# Fitting a minibinder to cleavage stimulation factor subunit 77

A protein surface that mixes greasy patches with charged side chains poses a double problem: a binder must cover the nonpolar atoms without cutting polar groups off from water or a partner. The target here is cleavage stimulation factor subunit 77 from Carex littledalei, possibly just one domain of it, and the binder is a 93-residue miniprotein. Every structure and binding effect below comes from computation rather than measurement.

Target sequence: MSKSSSQASSPQEESQRMASVRQVYQKAILIPMHHLDQLRRDYEIFEKSVSQTLAKGLLSEYRPKYNSAKAVYRERKQLIDNIDWNTLAVPPTGSSKVSCYI

Starting binder: SEVFKVKLSEKEAKKILNALGSEAFFTVVLIAILNLLMSEDSKQQEEMQEAALKFLDMIENSQGEPIEISADEKEKKIKIKGGDIEMEFIFED

The predicted pose of the binder on its target:
């Protein structure tokens, strides 16, 4: 009975939320960016919490593309030096504006 | 251009502001959106997923182009613009 769990989200709502989160993670871990390894670890934790049976296959499917994204980011970082992240701190009373390259 | 609005708690907004000017900024923003997507508020869920996917599109498509980030604590807004995508994060007090 889908209405018996009044204190928690319905199984359909939870399934939709899990599918939505999975889709975002699977796209995110393929994009060259800083701390991609942390996103991958978070994705692994997420999939294992949903289904340990399916996690192994899903994580294996995305590993080669994730490794490729890591390599691309590493290569770009070596070529793109010198963004001065420390000079663009947010002022206490106003707005700040930052331009950055990924 | 598309404009996507995301409502953040003051706690999440501070994490993003503290990451401003660091290489970790986009990861911090993405984690904040993922945390909202994992909430039980089903009304926001489709909007949050769309915002997350568009944020990722912005990051992916702006490789080699600058992404503009504007933070205004007085107006309680953070704007992130890349290409034809704009994200506006609004602080809830």
């Amino acid at each position: 009975m889908s209405k018996s769990s009044s204190q928690a989200s319905s199984p359909q709502e939870e399934s939709q939320r899990m599918a939505s989160v999975r889709q975002v993670y699977q796209k995110a871990i393929l994009i060259p960016m800083h701390h991609l390894d942390q996103l991958r670890r978070d994705y692994e934790i997420f999939e294992k919490s949903v289904s340990q049976t399916l996690a192994k296959g899903l994580l294996s499917e995305y590993r080669p593309k994730y490794n490729s994204a890591k390599a691309v980011y590493r290569e770009r970082k070596q070529l793109i030096d010198n963004i001065d992240w420390n000079t663009l701190a947010v002022p206490p009373t106003g707005s700040s504006k930052v331009s950055c390259y990924i | 251009s598309e404009v996507f609005k995301v409502k953040l708690s003051e706690k999440e907004a501070k994490k993003i502001l503290n990451a401003l000017g660091s290489e970790a900024f986009f990861t911090v923003v993405l984690i904040a959106i993922l945390n909202l997507l994992m909430s039980e508020d089903s009304k926001q869920q489709e909007e949050m997923q769309e915002a997350a996917l568009k944020f990722l599109d912005m990051i992916e498509n702006s490789q080699g182009e600058p992404i503009e980030i504007s933070a205004d604590e007085k107006e309680k807004k953070i704007k992130i613009k890349g290409g034809d995508i704009e994200m506006e994060f609004i602080f809830e007090d």

Each design is made from, and compared with, the best design so far, initially the starting binder. Target residues are labelled as such; all others belong to the binder.

## E40A, S42P, I69V

Problem: What follows from changing two loop residues and shortening an isoleucine in strand 2?

Solution: The set is predicted to be harmless but no help, and is not kept. A40 gains a backbone hydrogen bond to target R17, and P42 rests on target E13 as serine does. V69 loses its packing against target V98 but retains their backbone hydrogen bond, so small gains and losses may cancel.

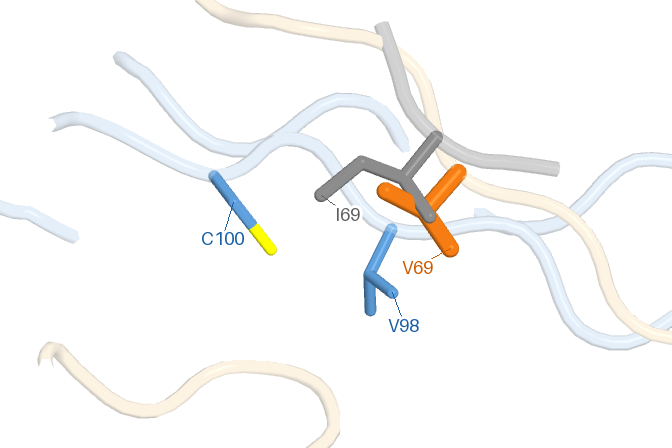
I69V near target V98 and C100, with the old side chain gray, the new one orange and target residues blue. Throughout, dashed lines are the polar contacts of just the one model drawn; the text follows the consensus of the predictions, so the two can differ.

## E23D, D57N, Q63M

Problem: How does the binder fare with a shorter loop acid, an amide in helix 3 and a loop methionine?

Solution: It is predicted to bind worse. D23 still hydrogen-bonds to target H34 but loses the salt bridge to target K77. N57 gives up the bridge to target K27, and M63 the hydrogen bond to target R76. Losing partners for three basic residues plausibly explains the decline.

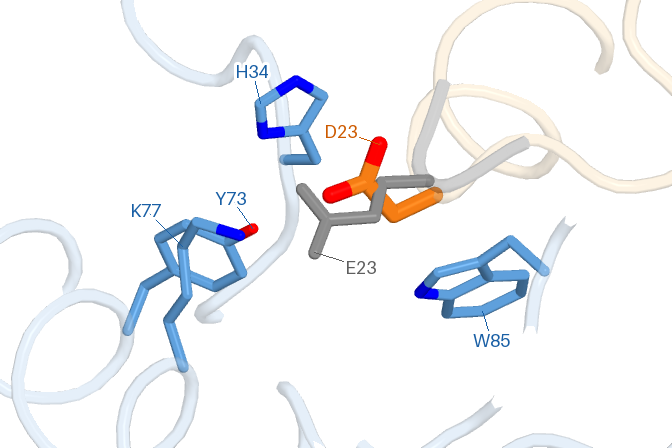
E23D beside target H34, Y73 and K77.

## G21N, A52M, E60P, I67V

Problem: What do methionine and proline in helix 3 do alongside two loop replacements?

Solution: Together they are predicted to be very harmful, leaving no reliable binding arrangement. Originally A52 touches target V24, E60 pairs with target K27, and I67 lies against target I102; G21 has no steady contact. Methionine may crowd the interface, while proline removes a charge and may distort the helix.

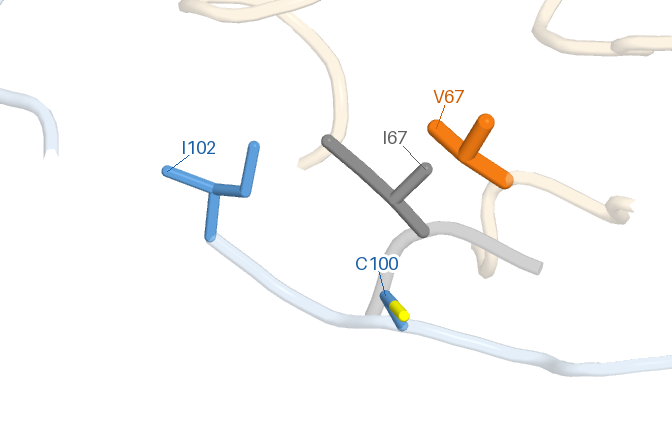
I67V with target C100 and I102.

## L34V, L53M, L56Y

Problem: What happens when three leucines in helices 2 and 3 change shape?

Solution: Predicted binding is far worse, and the binder cannot be placed with confidence. All three leucines meet target V24, with L56 also covering target K27, A28 and I31. Hydrophobic character alone may not be enough to fit this patch.

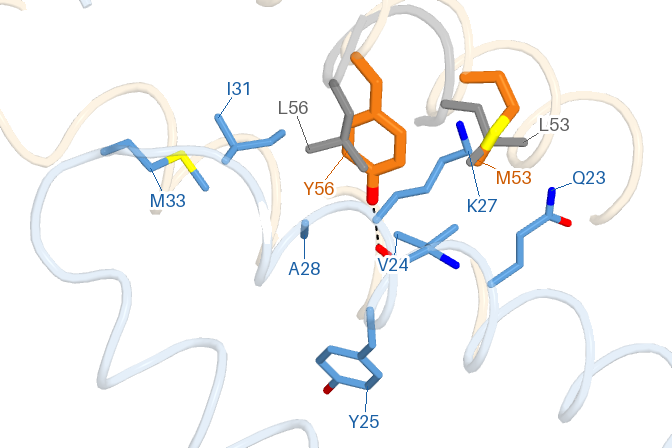
L56Y and L53M facing target V24, K27, A28 and I31.

## G21Q, E23Q, L37Y, I59T

Problem: How do two loop glutamines combine with two hydroxyl-bearing helix residues?

Solution: The design is predicted to bind much worse, with no dependable model of the complex. E23Q removes the charge that pairs with target K77. Tyrosine and threonine may also suit their surroundings poorly, since L37 packs against target S20 and V21, and I59 against target M33 and I102.

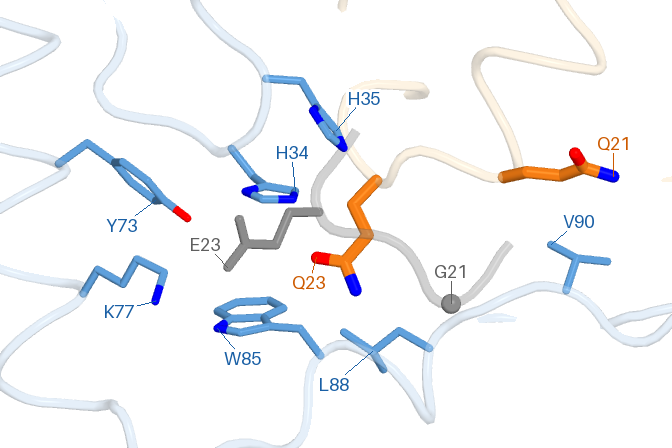
E23Q and G21Q near target H34, Y73 and K77.

## L56Y, I59M, E68Q

Problem: What comes of reshaping two helix 3 side chains and neutralizing a strand acid?

Solution: This is predicted to be very harmful, and the binder's placement becomes uncertain. E68 only grazes the target, whereas L56 and I59 between them cover target V24, I31 and M33. Both designs containing L56Y fare badly, which suggests, without proving, that the ring is too bulky.

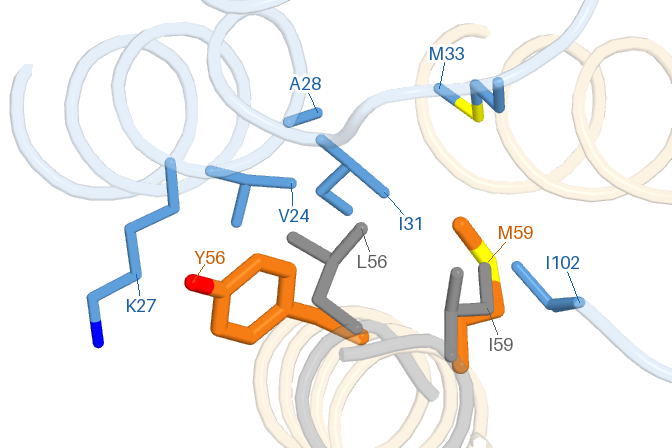
L56Y and I59M among target V24, I31, M33 and I102.

## T27V, Q49L, L56V, Q63E

Problem: What is the effect of three aliphatic helix replacements and a new loop acid?

Solution: The binder is predicted to bind far worse, and it shifts on the target. V27 and E63 have no steady contacts, L49 loses the hydrogen bond to target Q23, and V56 no longer packs against target V24 or A28. Thinner packing and lost hydrogen bonds could both contribute.

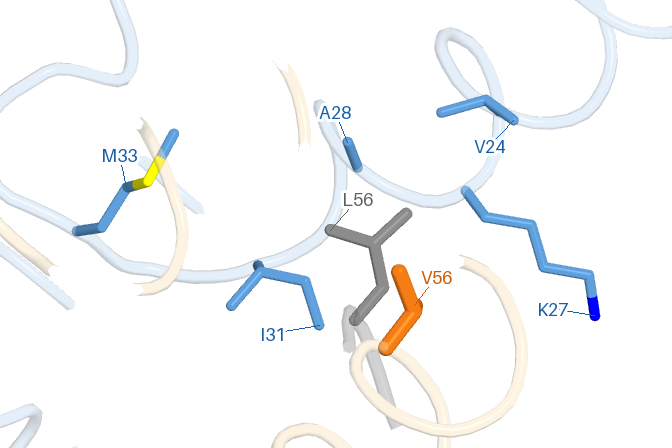
L56V opposite target V24, K27, A28 and I31.

## I59L, N61S, I69V

Problem: How do three conservative replacements in helix 3 and strand 2 fare?

Solution: They are predicted to be helpful, and all are carried forward. L59 trades target M33 for target I31 while still touching target I102. V69 keeps its backbone bond to target V98 and adds packing against target C100; position 61 has no steady contact either way. I69V also appears in an earlier neutral set, so repacking at 59 may matter, though no design isolates it.

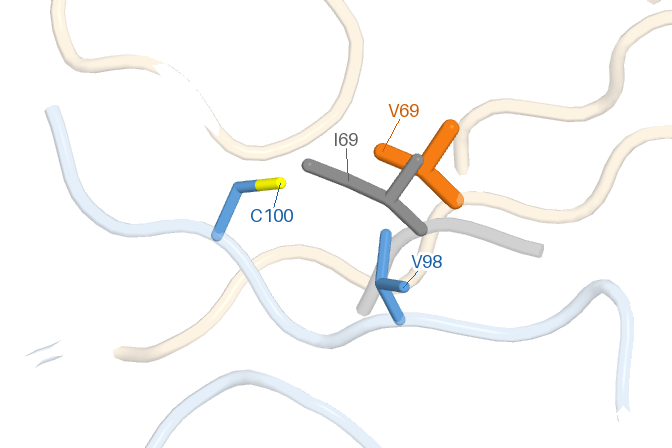
I69V alongside target V98 and C100.

## F26P, T27V, D84G, E88Q

Problem: What happens when proline and valine enter early in helix 2 and two acids later in the chain are removed?

Solution: This design is predicted to bind better and becomes the best design so far. V27 gives up threonine's hydrogen bond to the backbone of target H34, but packs against target M33 as well as target H35 and L39. P26 keeps target C100 and loses target I102; proline is often tolerated at a helix start. Positions 84 and 88 make no steady contacts.

Elsewhere, E23 gains a hydrogen bond to target Y73, Q45 gains one to target S20, and L30 reaches target M33, although some other packing is lost. Better burial of that methionine may contribute. T27V also belongs to an earlier harmful set, so its companions evidently matter.

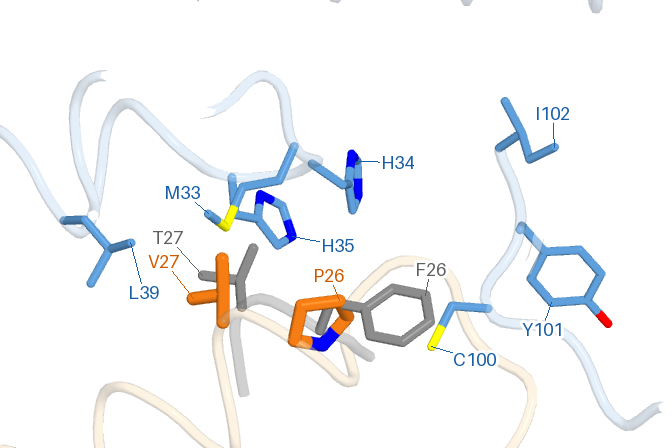
T27V and F26P with target M33, H35, L39 and C100.

## L37Q, M38V, S39Y

Problem: What results from three consecutive replacements around the end of helix 2?

Solution: They are predicted to be very harmful, and no convincing complex emerges. M38 lies against target V21, while L37 and S39 only brush the surface. Valine may lack methionine's reach, and glutamine puts a polar group near nonpolar ones.

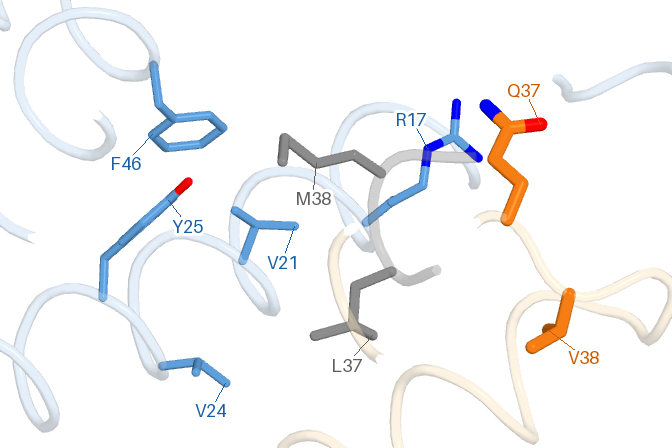
M38V and L37Q overlaid on the earlier design's pose, near target R17, V21 and V24.

## L34I, Q45Y, E68Q, V69W

Problem: How do aromatics in helix 3 and strand 2 perform with two subtler replacements?

Solution: Predicted binding is worse. I34 retains target V24 and Y25, and Y45 swaps a hydrogen bond to target S20 for one to target Q16. W69 loses the backbone bond to target V98, suggesting that its bulk disturbs the pairing of the two chains.

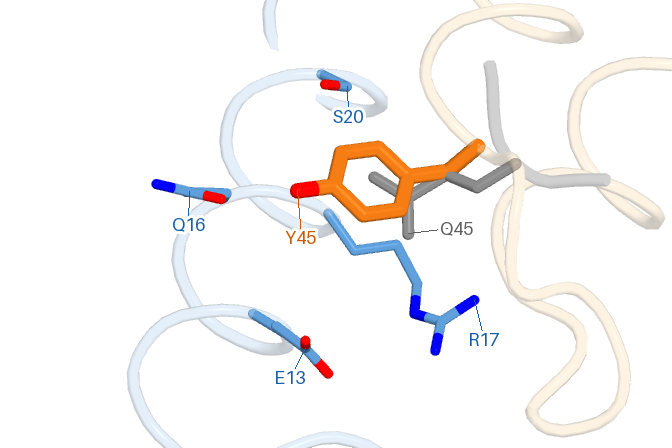
Q45Y beside target Q16, R17 and S20.

## S22L, L30M, I31G, L34M

Problem: What do a loop leucine, two helix 2 methionines and a helical glycine do?

Solution: The combination is predicted to be harmful. M34 adds target V21 to its contacts, but M30 loses target M33, and the faint contacts at 22 and 31 disappear. E23 also loses its bond to target Y73. These losses, perhaps with glycine loosening the helix, may outweigh the added packing.

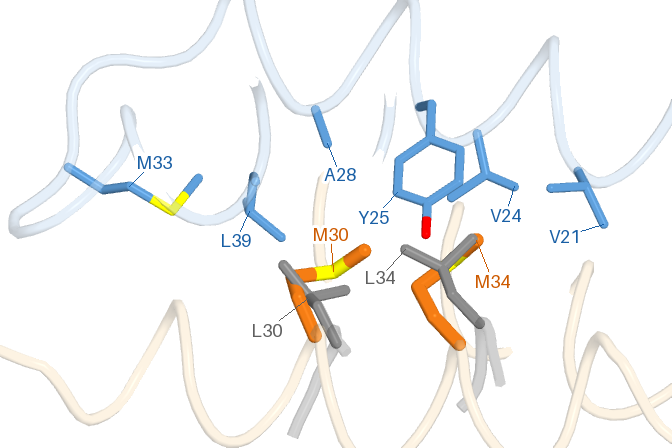
L34M and L30M against target V21, V24, M33 and L39.

## M38Y, L53Q, L59F

Problem: How does the binder respond to two rings and an amide on its helices?

Solution: It is predicted to bind far worse, without a trustworthy docking position. M38 and L53 normally cover target V21 and V24, respectively, and L59 skims target I31 and M33. The rings may not fit, and glutamine is probably a poor partner for valine.

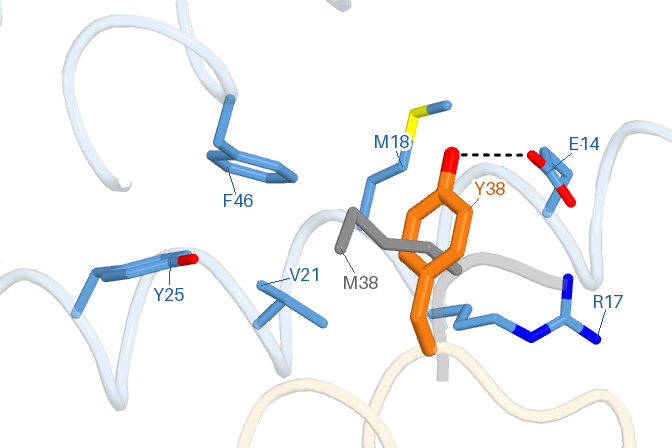
M38Y near target R17, M18, V21 and Y25.

## L53I, L59E, Q63L

Problem: What follows from isoleucine and glutamate in helix 3, with leucine in the next loop?

Solution: The predicted effect is very harmful, and the new contacts cannot be read reliably. L63 cannot reproduce glutamine's side-chain hydrogen bond to target R76. E59 would bring charge near nonpolar target I31 and M33, while I53 alters the shape facing target V24.

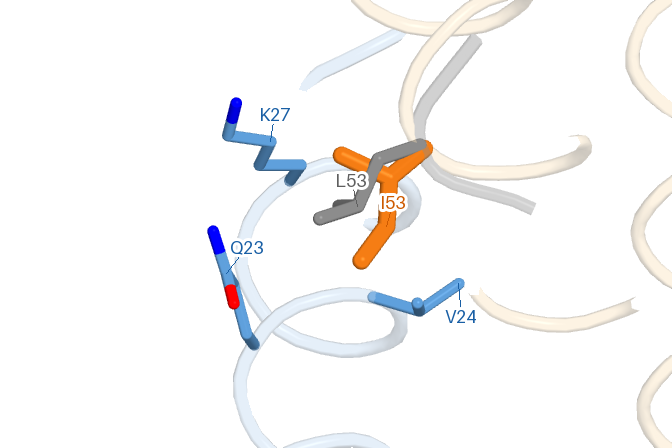
L53I with target Q23, V24 and K27.

## E23S, Q49H, I67L, E68D

Problem: How do three polar-for-polar replacements and a loop leucine fare?

Solution: They are predicted to be harmless, with about the same result, and are not adopted. S23 hydrogen-bonds to target H34 instead of engaging target Y73 and K77, while H49 preserves the bonds to target S20 and Q23. L67 gains a backbone bond to target C100, and D68 bonds to target S99. These gains may offset losses that include D57's bridge to target K27.

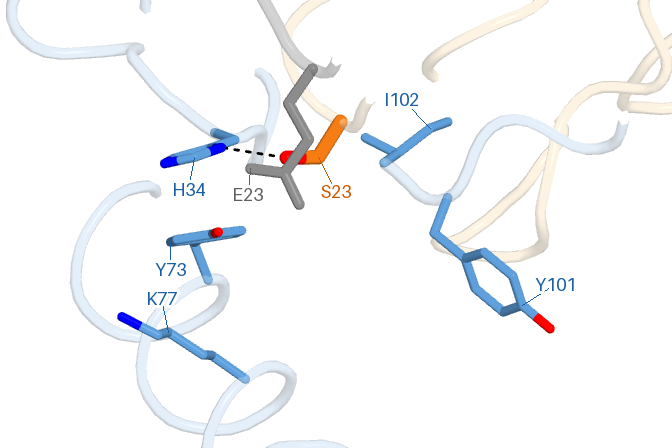
E23S beside target H34, Y73 and K77.

## M38W, L53G, L59F, E65W

Problem: What is the effect of three aromatics and a glycine in helix 3?

Solution: Much worse binding is predicted, with no clear bound arrangement. G53 removes a side chain that covers target V24. W38 may crowd target V21, and F59 may crowd target I31 and M33. The original loop residue E65 has no steady contact to lose.

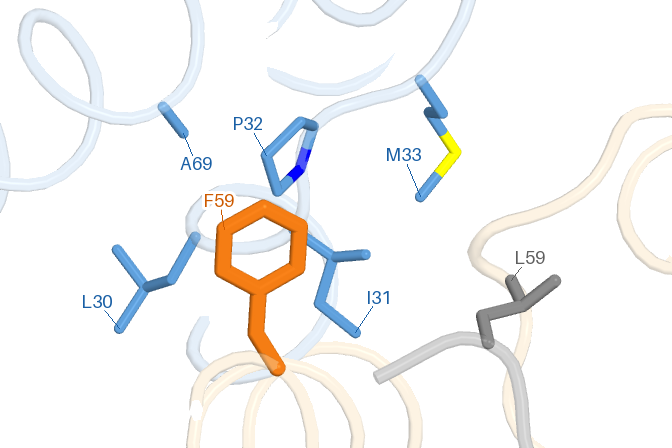
L59F overlaid on the earlier design's pose, near target I31, P32 and M33.

## A24V, L34P, D57R, E68Y

Problem: What happens with valine and proline in helix 2, arginine in helix 3 and tyrosine in strand 2?

Solution: This set is predicted to be very harmful, leaving the complex poorly defined. A24 and E68 are peripheral, but proline may kink the helix where L34 meets target V24 and Y25. R57 also replaces the acidic partner of target K27 with a like charge.

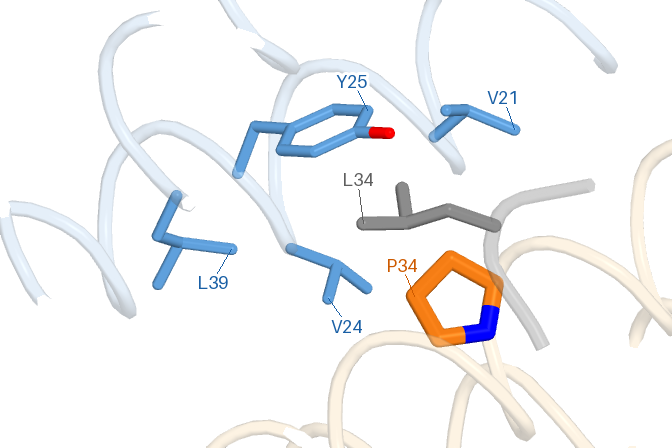
L34P facing target V21, V24 and Y25.

## L30F, L37F, Q63M, E68R

Problem: How do two helix 2 phenylalanines combine with a loop methionine and a strand arginine?

Solution: The design is predicted to bind far worse, and its position is unresolved. F30 may overfill the space that leucine occupies against target M33 and L39, while M63 again removes the hydrogen-bonding partner of target R76. The light contacts of L37 and E68 explain little.

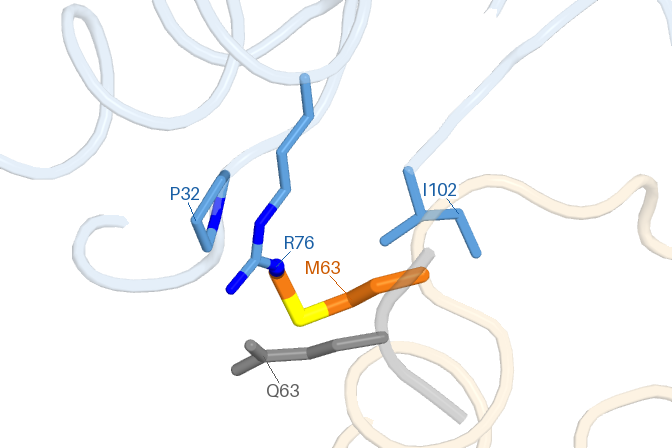
Q63M near target P32, R76 and I102.

## I31Y, L34S, E68Q

Problem: What do two hydroxyl groups on helix 2 and an amide on strand 2 bring?

Solution: They are predicted to be very harmful. Y31 gains a hydrogen bond to target D42, and Q68 gains one to target S99, but S34 scarcely reaches target V24 and loses target Y25. E23 also sits near a like charge, target D81. The new polar contacts apparently cannot compensate.

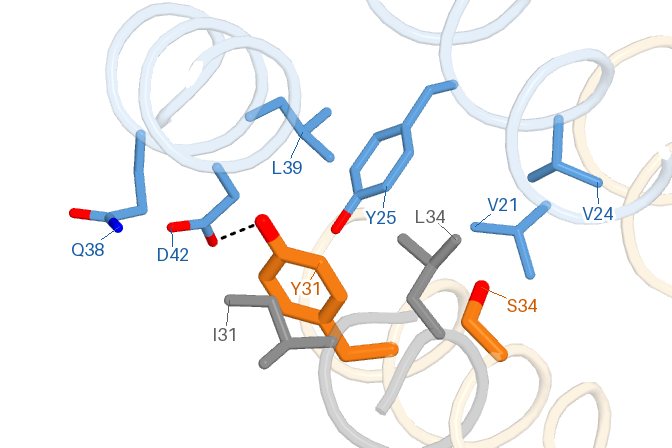
I31Y and L34S with target V24, Y25, L39 and D42.

## F26P, T27V, I59L, N61S, I69V, D84G and E88Q together

The best design overall combines these seven replacements. It is predicted to bind far better than the starting binder, with a confidently modelled interface.

Final binder: SEVFKVKLSEKEAKKILNALGSEAFPVVVLIAILNLLMSEDSKQQEEMQEAALKFLDMLESSQGEPIEVSADEKEKKIKIKGGGIEMQFIFED

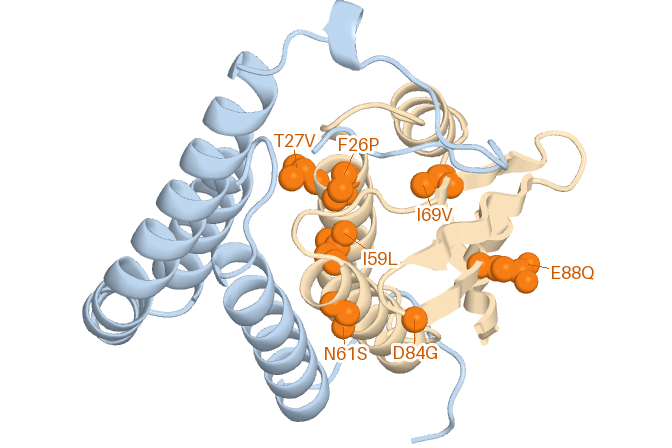
The whole final complex, with the target pale blue, the binder pale orange and side chains that differ from the start as orange spheres.

## What this target wants from a binder

The predictions favor a core of moderately sized nonpolar side chains. V27 and L30 cover target M33 and L39; L34, M38, A52 and L53 cover target V21, V24 and Y25; and L56 meets target K27, A28 and I31. Leucine is the best-supported choice at 59.

Around that core, they favor acids at 57 and 60 for target K27, and hydrogen-bonding groups at 45 and 49 for target S20 and Q23, and at 63 for target R76. E23 engages target Y73 and K77, although serine there is tolerated in one combination. F25, P26 and I67 gather around target C100, while valine or isoleucine at 69 preserves backbone pairing with target V98.

The predictions disfavor aromatic or polar replacements in the core, shortened core leucines, mid-helix proline or glycine, and removing several partners of the target's basic residues at once. Because every design changes several positions, these preferences remain inferences from combinations.